The target is a response regulator receiver protein.

Target sequence: MQYPVPDAAPEDRGSDPARIVIEVLARLKQLAPAGFALGLHIRFMTPRYMFEAYPAEWLEIYGREGLLMRDPTVRWAIGNHGAIRWSDFDEPEENGIFARARGFGLNHGHMRSIHQDGELSFGGFARTDREFTDREIDEIGALVQRLHDATHARETLGTEASARIHDMAVVMTRTAHPEG

Starting minibinder sequence: MKIKKAYLTKFPKPIYTPDGKLIYFANVYDEDGHRVLDLYGVLNEDGTVTLYDYDDNEYIIDTENVEEFKV

Every structure and binding outcome described here is predicted, and none is measured.

## Candidate 1

The H34N/R35M/Y40L variant is predicted to bind far less strongly than the baseline, here the starting design. In that design, binder H34 rests against target R174, binder R35 forms a salt bridge with target E52, and binder Y40 covers target F44 and T46. The variant has no reliable pose, and no single mutation can be blamed.

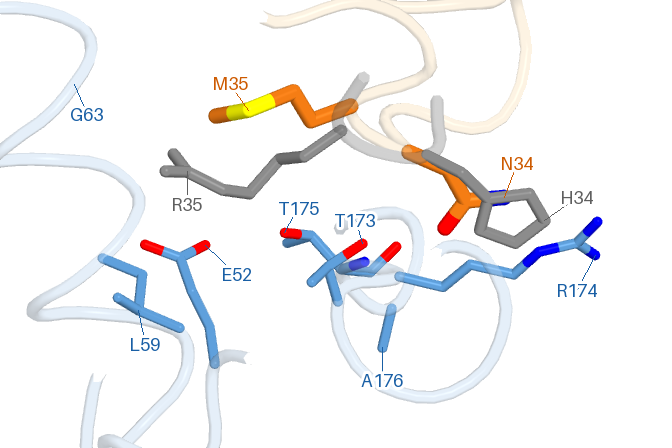
R35M and H34N, overlaid on the baseline pose near target E52, L59 and R174, with old side chains gray, new ones orange and target residues blue. Dashes in these pictures mark polar contacts in a single prediction; some don't hold up in repeat predictions, and the text doesn't count them.

## Candidate 2

The computed effect of L39T on binding is unfavorable. Binder L39 only grazes target T46 and the variant cannot be placed confidently, so the contacts do not explain the loss.

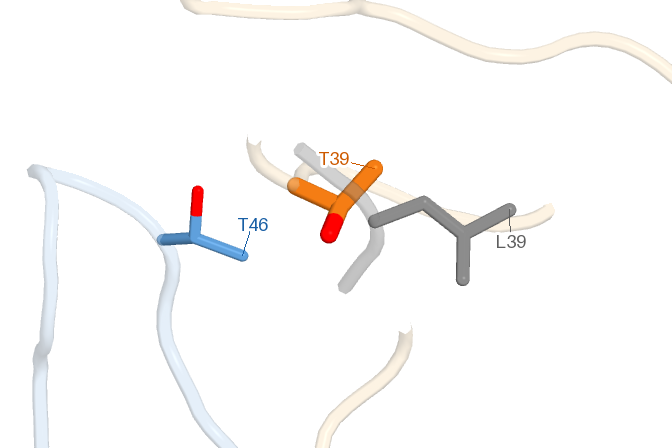
L39T, overlaid on the baseline pose beside target T46.

## Candidate 3

Versus the baseline, Y54K is modelled as much the weaker binder. Binder Y54 lies against target H41, R43 and R48. The variant's pose is uncertain, but a lysine would plausibly be repelled by these arginines.

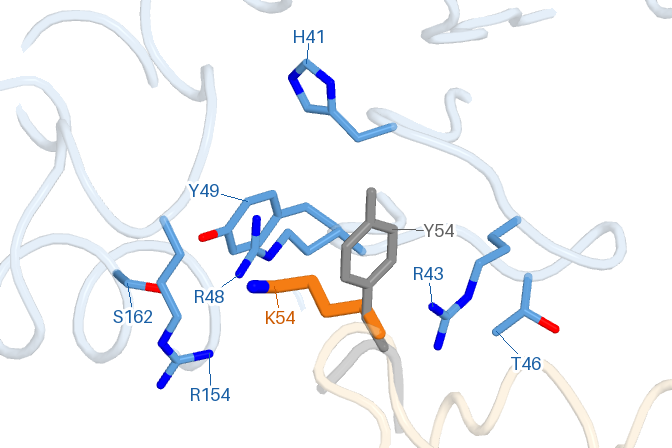
Y54K, overlaid on the baseline pose near target H41, R43 and R48.

## Candidate 4

With F25A/R35K/F69Y installed, the design is expected to prove an inferior binder. Originally, binder F25 touches target L68 and M69, binder R35 pairs with target E52, and binder F69 meets target R64. Lysine preserves the charge at position 35, but the mutations' effects cannot be separated, and no dependable pose emerges.

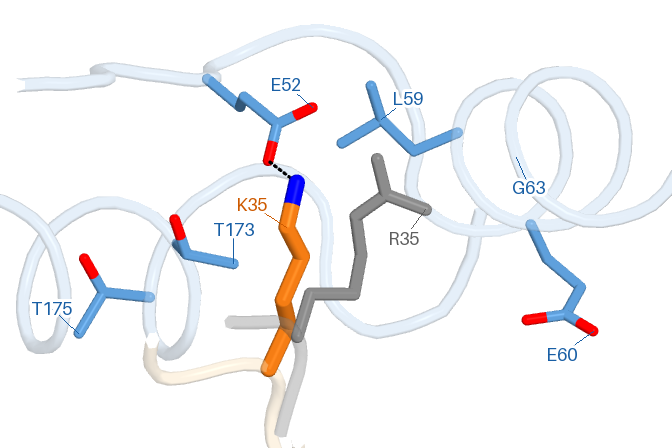
R35K near target E52, L59 and E60.

## Candidate 5

The I23F/R35N variant is predicted to bind far less strongly than the baseline. Its placement is unresolved. Phenylalanine adds bulk where binder I23 meets target F44, while asparagine lacks the reach and charge that binder R35 offers target E52; either could contribute.

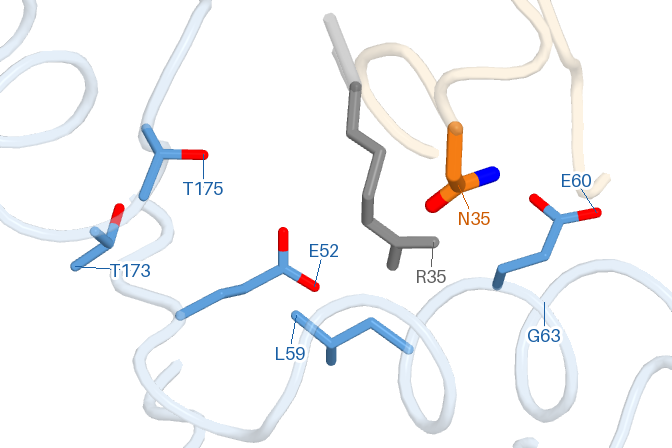
R35N near target E52 and L59.

## Candidate 6

On its own, R35M has an unfavorable computed effect on binding. Methionine can reproduce neither the salt bridge to target E52 nor the hydrogen bond to the backbone of target L59, which may explain why no clear pose is found. The larger loss in candidate 1 suggests that its other mutations add a further cost.

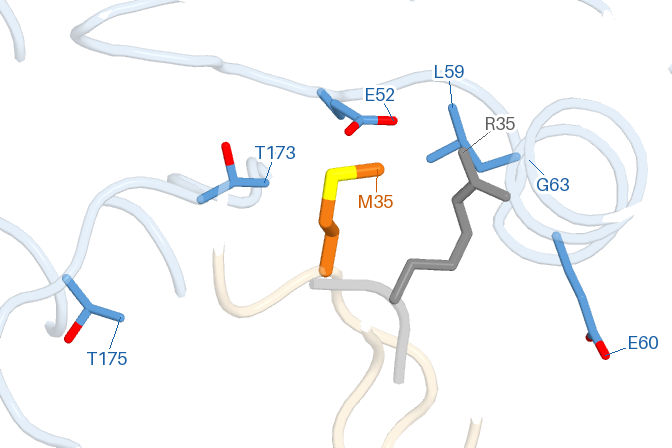
R35M near target E52, L59 and G63.

## Candidate 7

Against the baseline, D53E/Y54P is modelled as the weaker binder. Binder D53 hardly reaches target R43, whereas binder Y54 leans on it and makes a backbone hydrogen bond there. The new pose is unreliable, but proline removes the aromatic ring and may distort the loop.

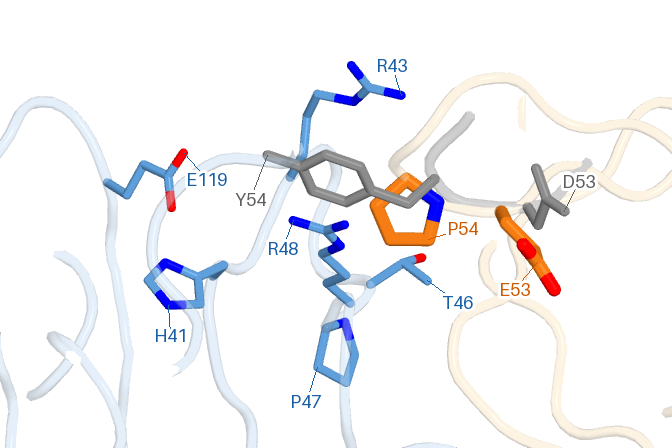
Y54P and D53E near target H41, R43 and R48.

## Candidate 8

With Y40F installed, the design is expected to be an inferior binder. Phenylalanine keeps the ring that covers target F44 and T46, yet the variant cannot be positioned with confidence. The contacts do not reveal why the hydroxyl matters.

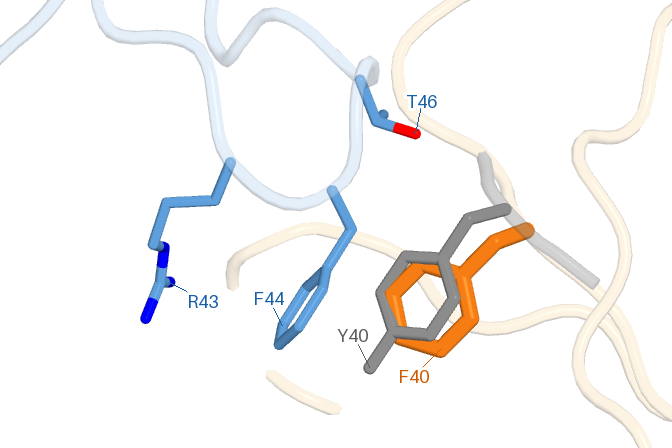
Y40F beside target R43, F44 and T46.

## Candidate 9

The N27E variant is predicted to bind much less strongly than the baseline. Binder N27 sits against target G63, where a longer, charged side chain may be crowded or repelled by nearby target E60. No trustworthy pose is available to confirm this.

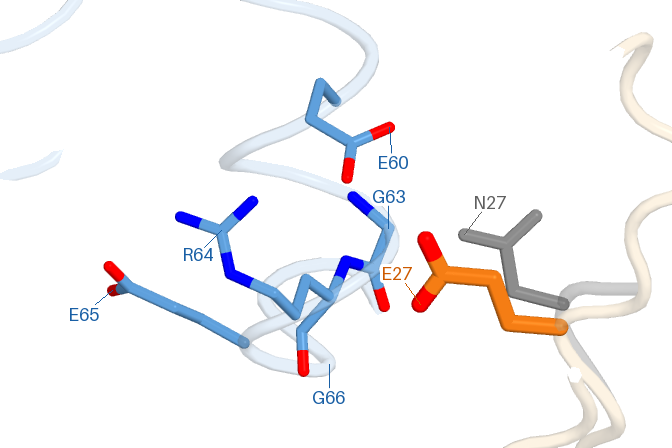
N27E, overlaid on the baseline pose near target E60, G63 and E65.

## Candidate 10

The computed effect of F25S/R35F/Y54F is strongly unfavorable. These mutations remove the ring facing target L68 and M69, the charge facing target E52 and the hydroxyl near target R43. The binding geometry becomes uncertain, and the loss cannot be apportioned.

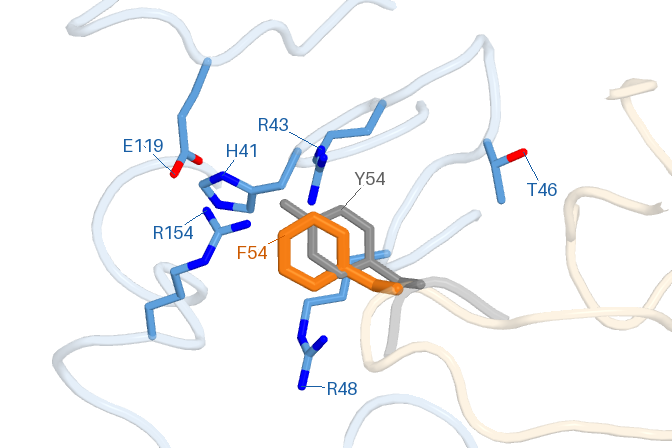
Y54F near target H41, R43, T46 and R48.

## Candidate 11

Versus the baseline, D38I is modelled as by far the stronger binder, and it is carried forward. Binder D38 hydrogen-bonds to target H166; I38 instead makes a backbone hydrogen bond to target T46, and the pose shifts.

Binder K5 gains a salt bridge with target E60, while binder F11 and F25 reach target F44 and M45, respectively. In exchange, binder R35 releases target L59, and binder L37 leaves target E52. The benefit seems to come from reseating the binder against the target loop around F44, rather than from packing by the isoleucine itself.

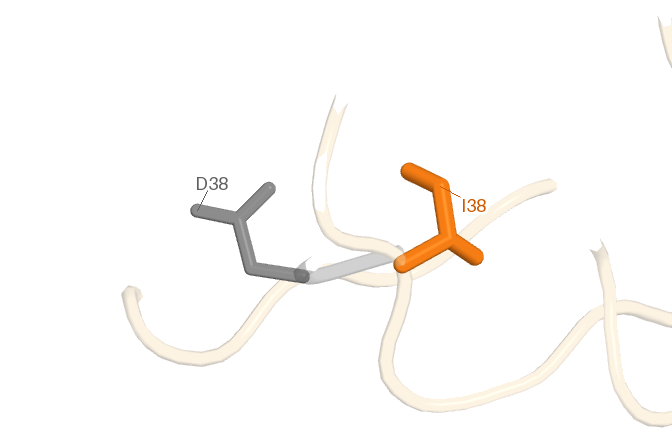
D38I, with the old binder overlaid on the new pose and no target residue close enough to be drawn.

## Candidate 12

With L37N added to the new baseline, the design is expected to prove a far inferior binder. Binder L37 nestles against target T46 and M50, whereas asparagine hydrogen-bonds to the backbones of target R48 and R174. These polar bonds apparently fail to repay the lost nonpolar packing.

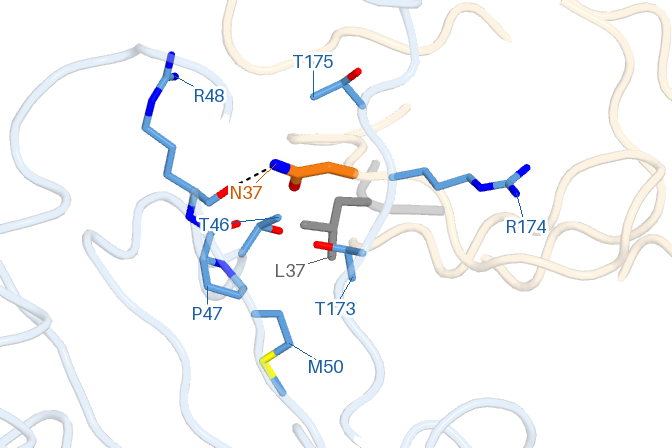
L37N among target T46, R48, M50 and R174.

## Candidate 13

The I15K/F25N variant is predicted to bind more strongly than the baseline, and replaces it. Binder K15 retains the contact with target F44, presumably through its aliphatic stem. Binder N25 still touches target M69 but gives up target M45 and L68. The contacts do not explain the gain, and neither mutation is tested alone.

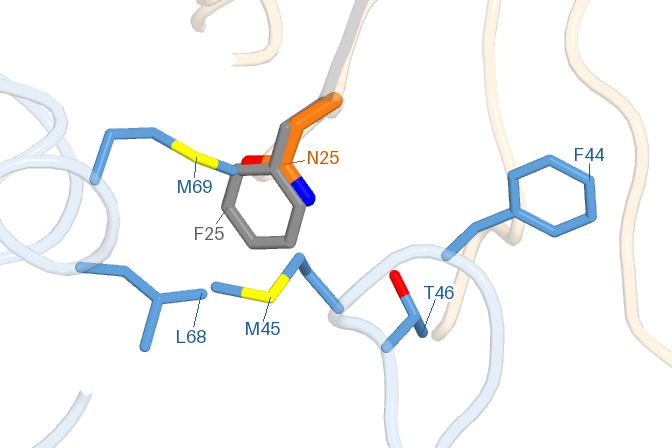
F25N near target M45, L68 and M69.

## Candidate 14

The computed effect of Y7I/L39V/Y54L is strongly unfavorable. In the baseline, binder Y7 lies along target G63 and R64, binder L39 touches target R43, and binder Y54 hydrogen-bonds to the backbones of target H41, R43, T46 and R48. Leucine probably cannot sustain that network, although the variant lacks a reliable pose and all three mutations may contribute.

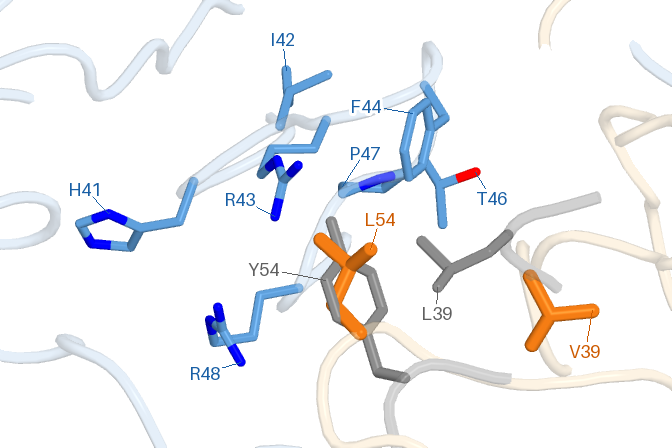
Y54L and L39V beside the target segment from H41 to R48.

## Candidate 15

Relative to the baseline, T9L/N25I is modelled as much the weaker binder. Binder L9 keeps the contacts with target G66 and M69, and binder I25 touches target M45 as well as M69. Elsewhere, binder L37 gains target P47, but binder F11 loses target M69 and binder N27 loses its packing and hydrogen bond at target G63. The new side chains may displace their neighbors from the target surface.

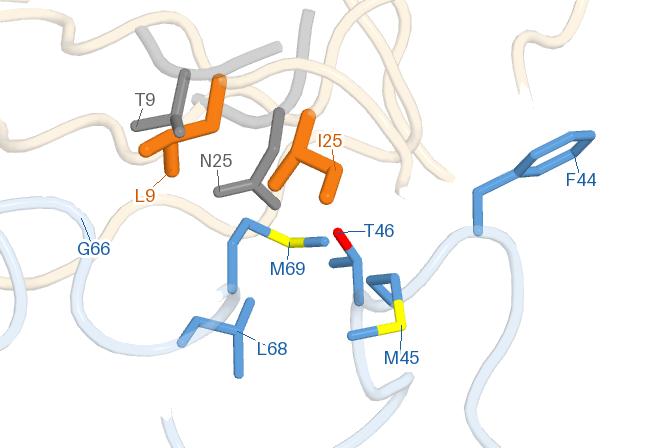
N25I and T9L near target M45, G66 and M69.

## Candidate 16

With N27V/H34N/L37I installed, the design is expected to prove a superior binder, and it becomes the baseline. Binder V27 stays against target G63 without the former hydrogen bond. Binder N34 keeps the contact with target V170 and the hydrogen bond to target R174, while binder I37 holds target M50 but leaves T46.

Elsewhere, binder L39 gains a backbone hydrogen bond to target T46, and binder Y7 and K70 settle against target E60 and R64, respectively, although binder Y54 loses its bond to the backbone of target R48. A better overall fit is plausible, but no individual mutation can be credited.

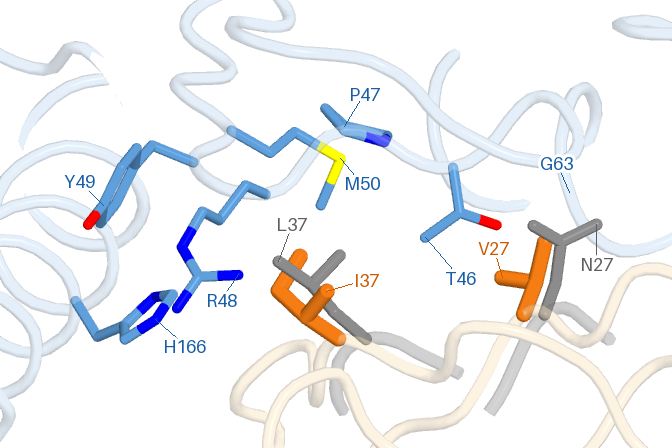
L37I and N27V near target T46, M50 and G63.

## Candidate 17

The K5R/R35Y variant is predicted to bind far less strongly than the baseline. Binder R5 keeps the salt bridge with target E60, whereas binder Y35 touches target M50 but forfeits the bridge to target E52. Binder Y7, T9 and I37 also lose their packing against target E60, G66 and M50, respectively. The missing charge is a likely contributor, as in candidate 6, though K5R may share responsibility.

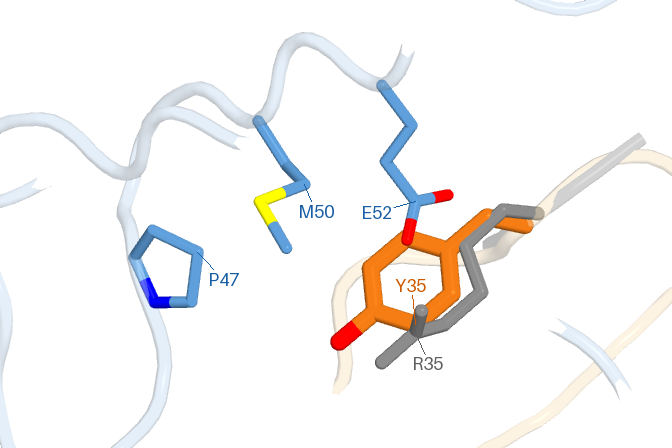
R35Y near target P47, M50 and E52.

## The resulting design

The best design overall is candidate 16, which carries I15K/F25N/N27V/H34N/L37I/D38I and is predicted, with a confidently modelled interface, to bind far more strongly than the start.

Final sequence: MKIKKAYLTKFPKPKYTPDGKLIYNAVVYDEDGNRVIILYGVLNEDGTVTLYDYDDNEYIIDTENVEEFKV

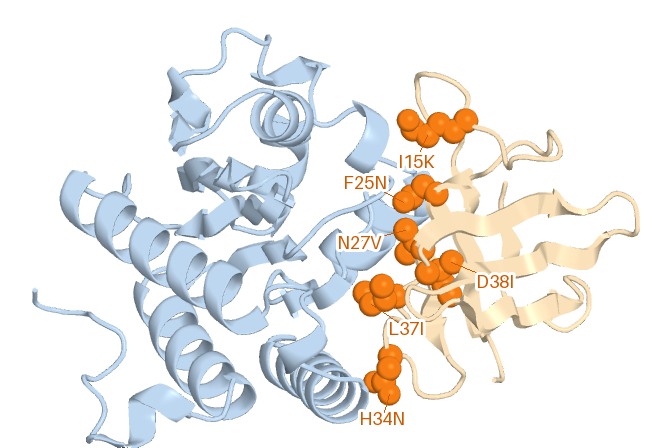
The final complex, with the target pale blue, the binder pale orange and side chains that differ from the start as orange spheres.

The predictions favor a binder that closely follows the target segment from H41 to R48. Tyrosine at binder position 54 hydrogen-bonds to that backbone, binder I38 and L39 make backbone hydrogen bonds to target T46, and binder F11, K15, I23 and Y40 gather around target F44. Isoleucine in place of aspartate at position 38 is the only gain traced to a single mutation.

Around this core, the favored binder offers an aliphatic side chain at position 37 for target M50, a compact, uncharged one at position 27 for target G63, and T9, F11, P12 and N25 for target M69. Complementary charges complete the interface, with binder K5, R35 and D55 pairing with target E60, E52 and R48, respectively.

The predictions disfavor replacing binder R35 or Y54, since every candidate that does so fares worse. They also argue against glutamate at binder position 27, asparagine at 37, threonine at 39 and removal of the Y40 hydroxyl.